# Side-chain substitutions in a minibinder against a DUF4365 protein

The target is a bacterial DUF4365 domain-containing protein.

Target sequence: MNNNWSKLSHLQLGKYGEYFAKMEFTKAGFDVYTSEVDDKGIDFVIRKNDSEHYDVQVKSVRNYNYVFMRKEVFHLKENMLLALIIFEEDALPTLCLVPSLEWSIMEHKFFCDNDYKNKKSKPEWGLKLNKNNAKEFKGIYEFNKQIKTFN

Starting binder sequence: NEAEEKFMSFFKQIESAAEEYLSEVRNGKSSEELSQEKYDLFLSLLLQLNKFMKELEEEEEEEEEEN

Backbone model:
Amino acid sequence: MNNNWSKLSHLQLGKYGEYFAKMEFTKAGFDVYTSEVDDKGIDFVIRKNDSEHYDVQVKSVRNYNYVFMRKEVFHLKENMLLALIIFEEDALPTLCLVPSLEWSIMEHKFFCDNDYKNKKSKPEWGLKLNKNNAKEFKGIYEFNKQIKTFN
Amino acid sequence: NEAEEKFMSFFKQIESAAEEYLSEVRNGKSSEELSQEKYDLFLSLLLQLNKFMKELEEEEEEEEEEN
């Protein structure tokens, strides 16, 4: 019973995070397009006016923990974005927007590259989110700051 | 059980608030015309759900300590 509730709450936070991200993009004037089949790790696509579209992958985290995206589905390119929703105790969620190209910077304090050469785990792009760096991370990648670069 | 019913009720309300907000674009509203009330309802429901889940986790921790 206890494990079932923990798994259920975690899965549902992902769905609520996706809704929150869609609502925030919509509020900012983007068109949001959802695929009926969520293959390839893209949760939705955004476009503002006649601009190029952006692929958005959504991740949700409770408090501050490591976050990852499989390299096979999260590609480093100009039009691939991570929308990260941070659910904190007793607070409204924080939406962060991170361009995938941030992961092309080697030796970054937030971002890492994990190939797992001789392991069962699949290659991933990592985000080292924790209590010590969260305030700085949110200050840089907060949605409203990041969305201004899309004009 | 009671906890499951309450969780599913939050799920339905959160989804409904989000879908009603997002549907306003399909009904021709611009981003400036979107309902702040539905947006605030969605966030309020998320806060209530987050508090509810915290309470469930605290109850689970107490049970594990007893066992």

Every complex described here is a computed model, and every binding outcome is a prediction drawn from such models, not a measurement.

## The central faces of the two helices

The first mutant is Y39W+L46I, both in binder helix 2. In the starting design, Y39 lies against target E24 and hydrogen-bonds to it, while L46 touches target Y16. Predicted affinity decreases sharply, and the starting design remains the parent. The mutant cannot be placed reliably on the target. Tryptophan is bulkier than tyrosine and lacks its hydroxyl, so it may disrupt the E24 contact, though the two substitutions are not separated here.

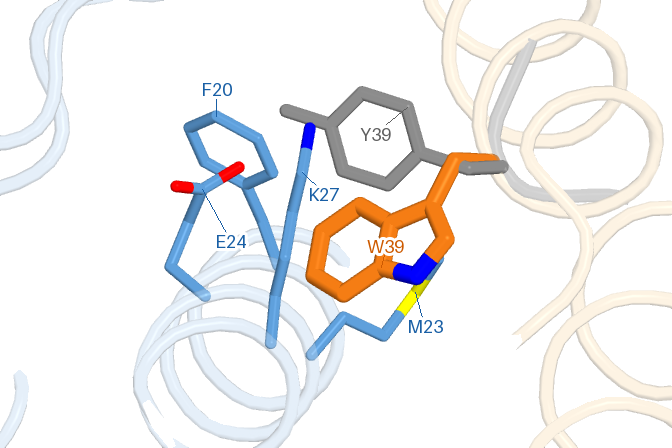
Y39W overlaid on the parent's pose near target F20, M23, E24 and K27, with the old side chain gray, the new one orange and target residues blue. In every panel, a dashed line is a polar contact in that particular model; the discussion ignores those that don't recur across predictions.

In E4M+N50M, methionine replaces binder E4, which rests on target W5, and binder N50, which hydrogen-bonds to the backbone of target E88. Predicted binding is improved, and this mutant becomes the parent. M4 reaches target W5 and L8, and M50 meets target L13 and F87. Binder F11 also picks up target L8, and binder L46 target F87. Flexible nonpolar side chains probably suit these hydrophobic patches better than polar ones, although either substitution could supply the gain.

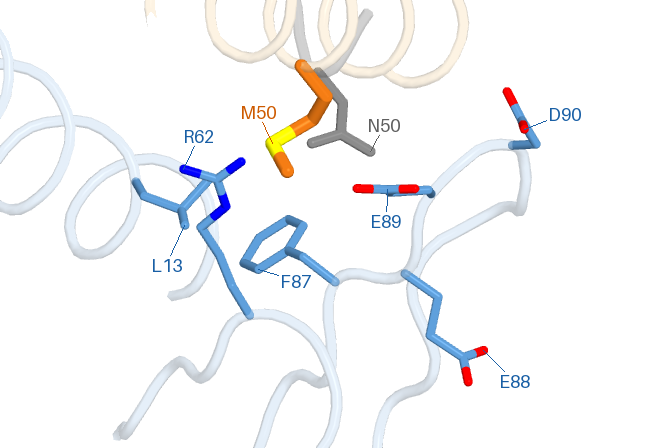
N50M among target L13, R62, F87 and E88.

A18M+F42W changes one residue on each helix: A18 sits against target Y19, and F42 against target Y19, F20 and M23. The result is a large predicted loss, and the parent is kept. No dependable complex emerges. Both side chains grow toward the same stretch of target helix, so crowding is a plausible cause.

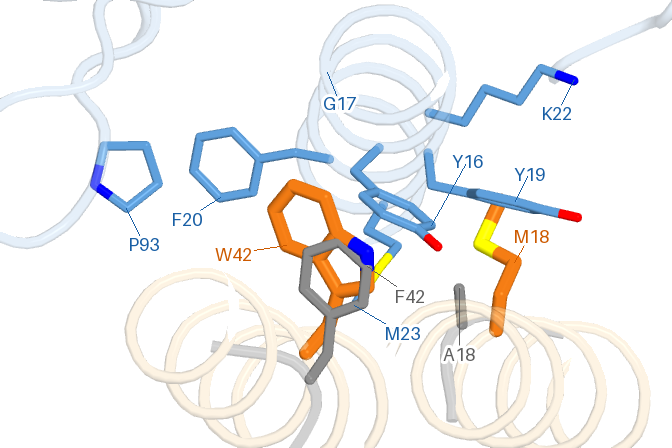
F42W and A18M superimposed on the parent's pose beside target Y16, Y19, F20 and M23.

## The edges of the interface and the target Y16 and Y19 patch

M4L+K54Y alters binder M4, in contact with target W5 and L8, and binder K54, which forms a salt bridge with target E89. Predicted binding is essentially unchanged, so neither substitution is adopted. L4 keeps only W5, while Y54 gives up the salt bridge and lies against target R62 and E89. The new aromatic packing may roughly offset what is lost.

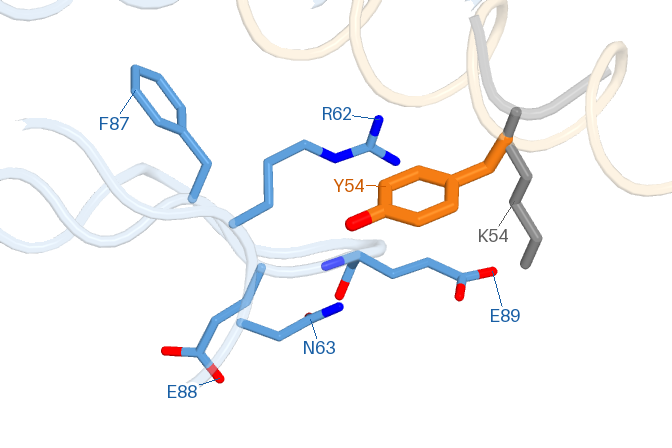
K54Y near target R62, F87 and E89.

Next comes F11L+L56I. Binder F11 touches target L8, Q12 and Y16, and binder L56 touches target W5. Predicted affinity holds about level, and the parent stays. L11 loses L8 but retains Q12 and Y16, with a backbone hydrogen bond to the latter, and I56 contacts target W5 and S6. Position 11 appears not to require an aromatic ring.

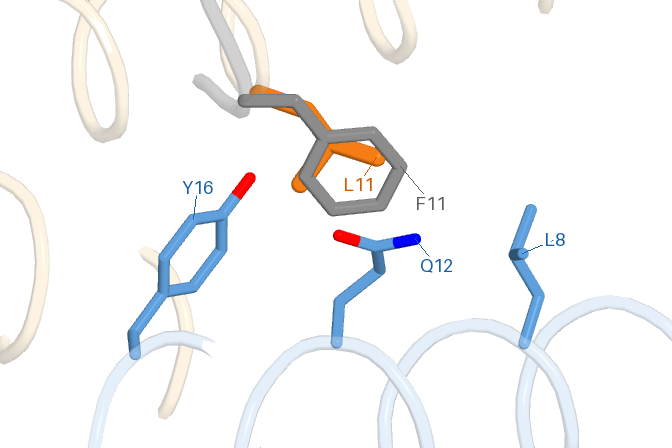
F11L facing target L8, Q12 and Y16.

Y21F+L34E involves Y21 in helix 1, which contacts target M23, and L34 in the binder's connecting loop, which contacts target T26. There is no clear predicted gain or loss, and the pair is set aside. F21 spreads across target M23, T26 and K27, whereas E34 makes no lasting contact. Broader packing by the ring may make up for the missing leucine.

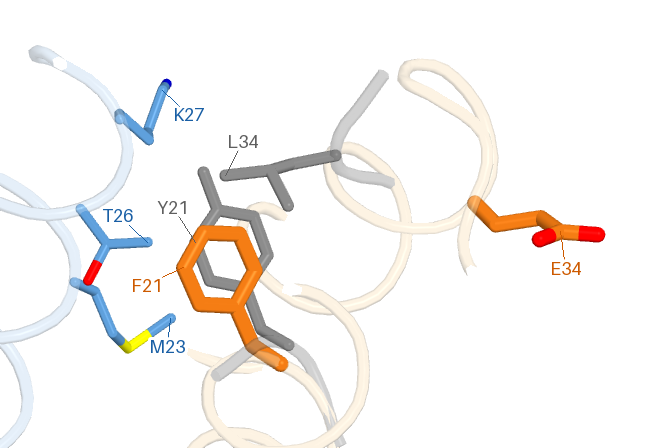
Y21F and L34E alongside target M23, T26 and K27.

A18M+S31A pairs a substitution at A18, against target Y19, with one at loop residue S31, against target K27. This combination is predicted to diminish binding greatly and is dropped. The model gives no trustworthy arrangement of the two chains. A18M has now appeared in two large losses with different partners, which suggests that there is little room beside Y19.

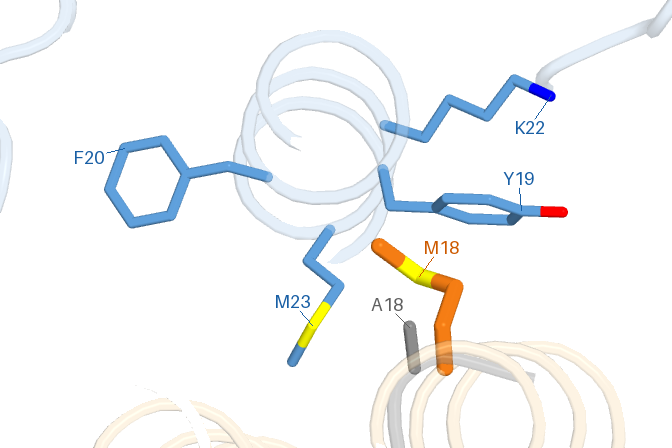
A18M beside target Y19, F20, K22 and M23.

In A18R+M53V, arginine replaces the alanine facing target Y19, and valine replaces binder M53, which touches target S9. Predicted affinity decreases steeply, leaving the parent in place. The mutant's position on the target is uncertain. A long, charged side chain probably fits poorly at position 18, but valine could also contribute, being shorter than methionine and less favorable in a helix.

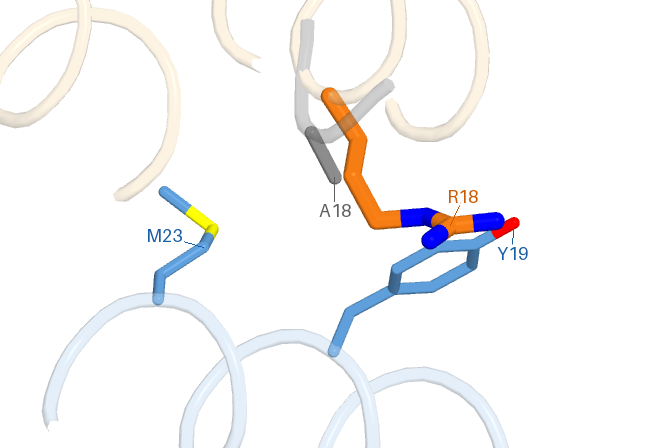
A18R laid onto the parent's pose next to target Y19 and M23.

## The binder's ends and the target's N-terminus

Q36E+E60F changes two peripheral residues of helix 2. Q36 only grazes target K27, and E60 brushes target M1, N2 and W5. Predicted binding is strongly reduced, and the mutant is discarded. No reliable binding mode is found, and such faint original contacts do not explain a loss of this size.

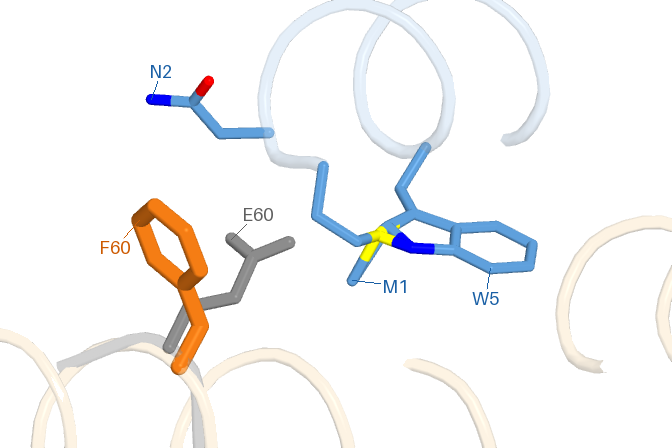
E60F overlaid on the parent's pose near target M1, N2 and W5.

N1M+E60K replaces binder N1, which has marginal contact with target W5, and reverses the charge of binder E60 beside the target's N-terminus. Predicted affinity is about the same, so the parent is retained. The new methionine finds no stable partner, K60 lies against target N2, and binder F7 gains target S9. A negative charge at position 60 therefore seems dispensable.

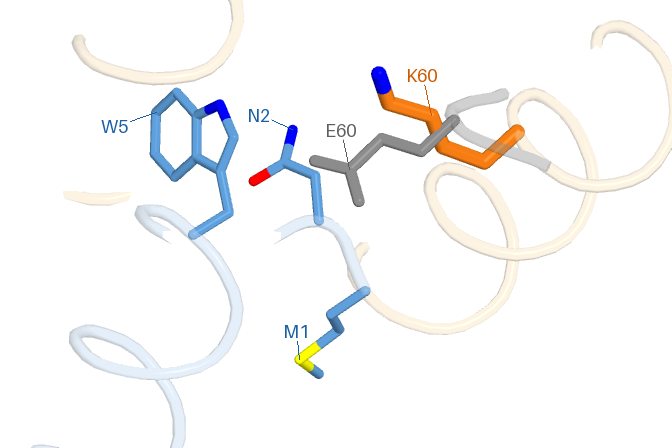
E60K with target M1, N2 and W5.

The mutant N1F+F10I also alters lightly engaged residues, with binder N1 skimming target W5 and binder F10 skimming target Y16. It brings a predicted loss and is not kept. Neither new side chain holds a contact. Binder A3 loses target W5 and binder M4 loses target L8, although binder F7 and F11 gain interactions. The start of helix 1 may sit less snugly as a result.

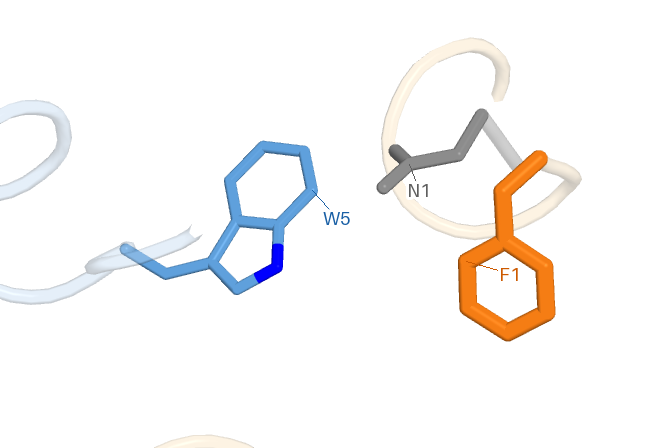
N1F near target W5.

## The surface from target W5 to Y16 and the patch around P93

F11Y+L43M adds a hydroxyl to the binder ring that touches target L8, Q12 and Y16, and replaces the leucine resting on target F20, L92 and P93. Predicted binding hardly moves, and the parent is unchanged. Y11 keeps Q12 and Y16, and M43 has the same partners as leucine. Both sites seem to accept a conservative exchange.

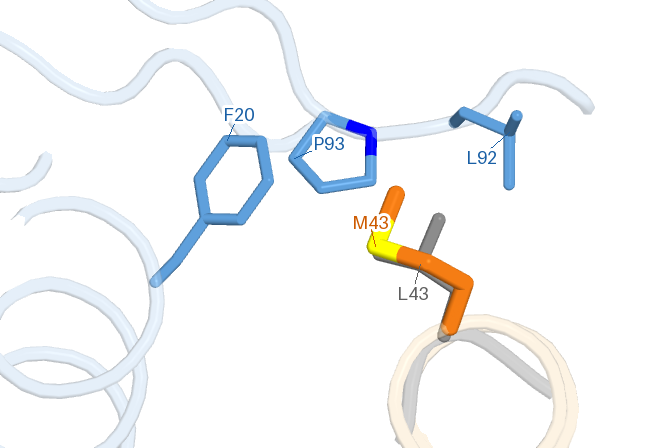
L43M against target F20, L92 and P93.

With I14H+M53S, polar residues take the place of binder I14, which leans on target Y16, and binder M53, which leans on target S9. A large decrease in predicted affinity follows, and both are rejected. The complex is too uncertain for its contacts to be read. Removing nonpolar surface from both helices may weaken the interface or the binder's own fold. M53 has now been shortened in two large losses, though never alone.

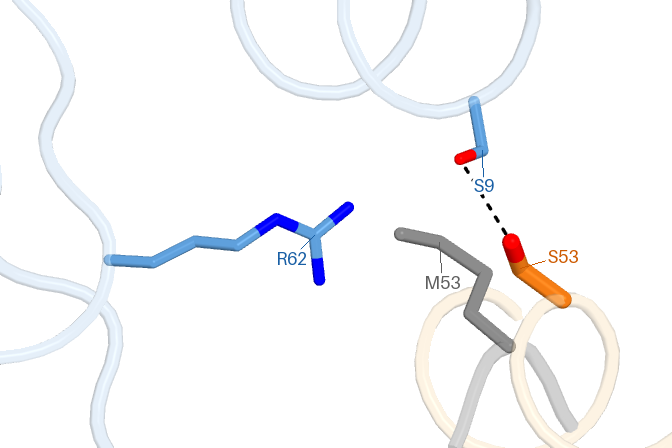
M53S near target S9 and R62.

F7L+L46I modifies binder F7, on target W5 and L8, and binder L46, on target Y16 and F87. Predicted affinity increases, making this the new parent. L7 keeps only W5, while I46 adds target P93. Binder F42 gains target Y16, binder L47 gains target A91, and binder F11 forms a backbone hydrogen bond with Y16. Binder A3 leaves W5, and the salt bridge from binder K54 to target E89 disappears. The helices may settle into a better overall fit. Since L46I is accommodated here, Y39W looks the likelier cause of the first mutant's loss.

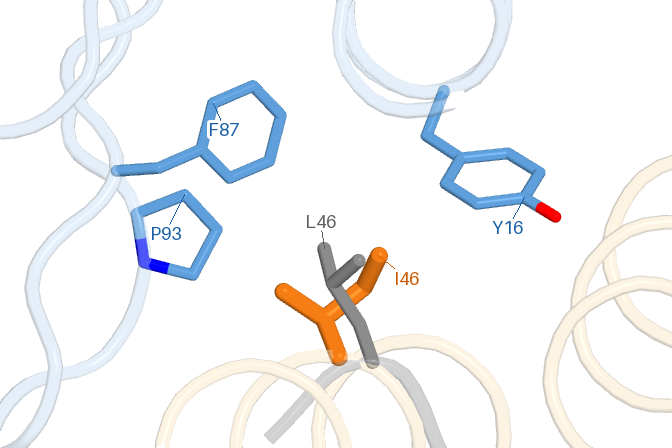
L46I among target Y16, F87 and P93.

On this parent, F11Y+L49F changes two neighbors of target Y16. Binder F11 contacts it along with target L8 and Q12, whereas binder L49 contacts Y16 alone. The pair is predicted to boost binding and is carried forward. F49 spans target S9, Q12, L13 and Y16, and Y11 trades L8 for target K15 while keeping the backbone hydrogen bond. Binder L7 gains L8 and a backbone hydrogen bond with Q12, although binder E15 loses its salt bridge to K15. F11Y made little difference alongside L43M, so the broad coverage by F49 is an attractive explanation, but no mutant isolates it.

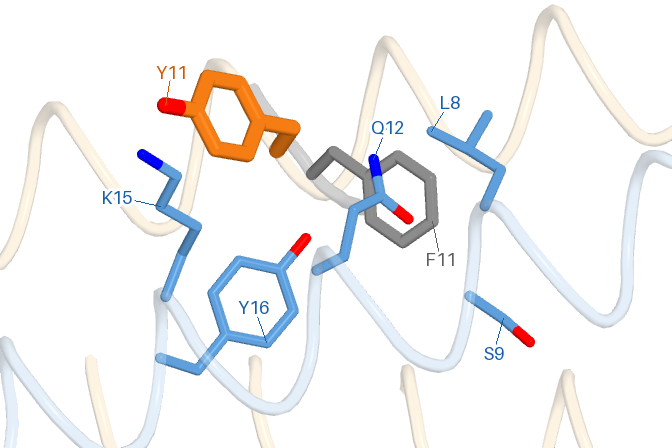
F11Y with target L8, Q12, K15 and Y16.

## The target helix from Y19 to T26

A18F+E19Q changes two binder residues that touch target Y19, with binder E19 also hydrogen-bonding to it. Predicted binding is much reduced, and the parent stands. The modeled chains find no convincing fit. Methionine, arginine and phenylalanine at position 18 all accompany large losses, consistent with a space that admits only a small residue. Glutamine may also weaken the hydrogen bond.

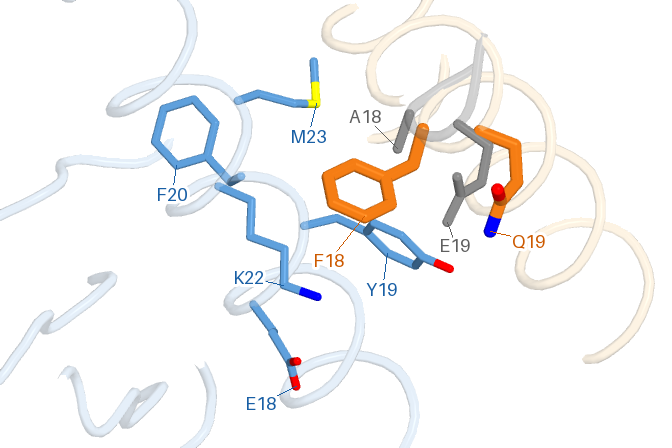
A18F and E19Q superimposed on the parent's pose by target Y19, F20, K22 and M23.

L22S+I46F shrinks binder L22, which covers target K22, M23 and T26, and enlarges binder I46, which meets target Y16, F87 and P93. The predicted loss is large, and neither substitution is retained. S22 has no persistent contact, binder E19 lets go of target Y19, and binder Y11 loses its backbone hydrogen bond, even as F46 adds target L13 and L92. Losing the leucine may loosen helix 1, or the larger ring may push the binder out of position. Extra contacts at one site do not ensure a better interface.

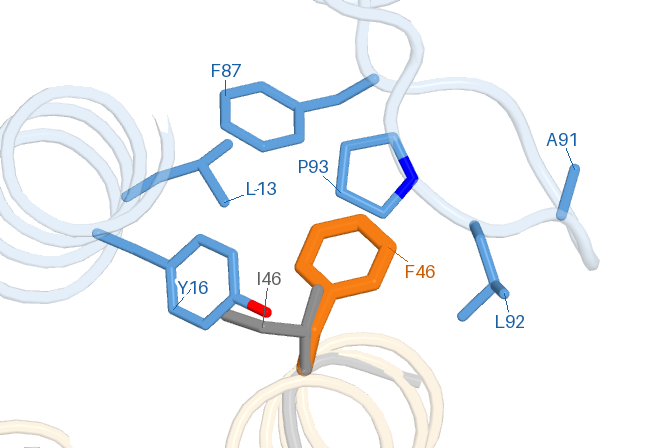
I46F surrounded by target L13, Y16, F87, L92 and P93.

In E15M+L34V, the outgoing residues are binder E15, which lies against target Y19 and hydrogen-bonds to it, and binder L34, which touches target T26. Predicted affinity decreases markedly, so the parent is kept. There is no well-defined complex to inspect. Position 34 tolerated glutamate alongside Y21F, which points tentatively to E15M, as methionine is a poor substitute for a carboxylate in hydrogen-bonding to tyrosine.

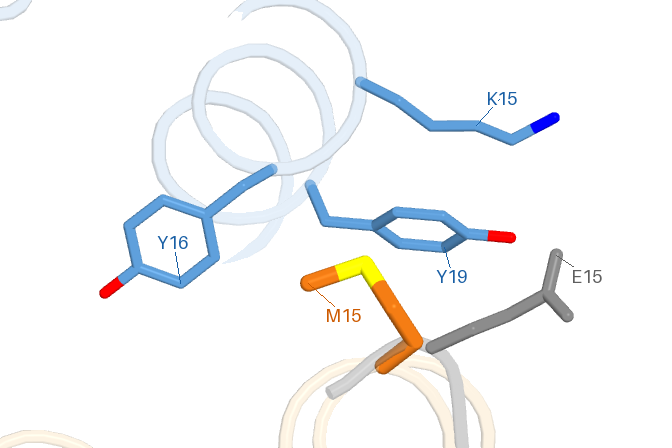
E15M near target K15, Y16 and Y19.

## The interface as a whole

The best design is E4M+F7L+F11Y+L46I+L49F+N50M. Its predicted binding is far better than that of the starting design, and its interface is modeled with confidence.

Final binder sequence: NEAMEKLMSFYKQIESAAEEYLSEVRNGKSSEELSQEKYDLFLSLILQFMKFMKELEEEEEEEEEEN

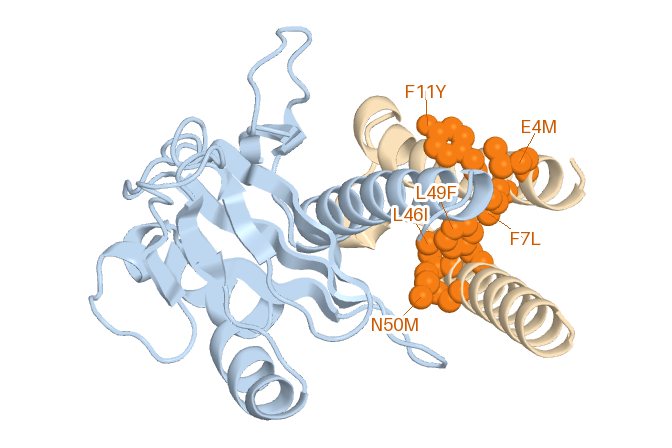
The whole final complex, with the target pale blue, the binder pale orange and side chains that differ from the start as orange spheres.

The predictions favor a largely nonpolar face built from both binder helices. M4 and L7 cover target W5 and L8, while Y11, I14, I46 and F49 gather around target Y16. Binder F42 and L43 meet target F20, and L43, I46, L47 and M50 together cover target F87 and A91 to P93. Medium-sized hydrophobic side chains suit positions 4, 7, 43, 46 and 50, an aromatic ring suits 49, and position 11 accepts leucine, phenylalanine or tyrosine.

Around target Y19 to T26, the models favor the binder's original chemistry: a small residue at 18, hydrogen-bonding glutamates at 15 and 19, leucine at 22, and tyrosine at 39 to pair with target E24. They argue against added bulk at 18, 39, 42 or 46, polar residues at 14 or 22, and shorter side chains at 53. Because all substitutions come in pairs, each of these single-position preferences is an inference.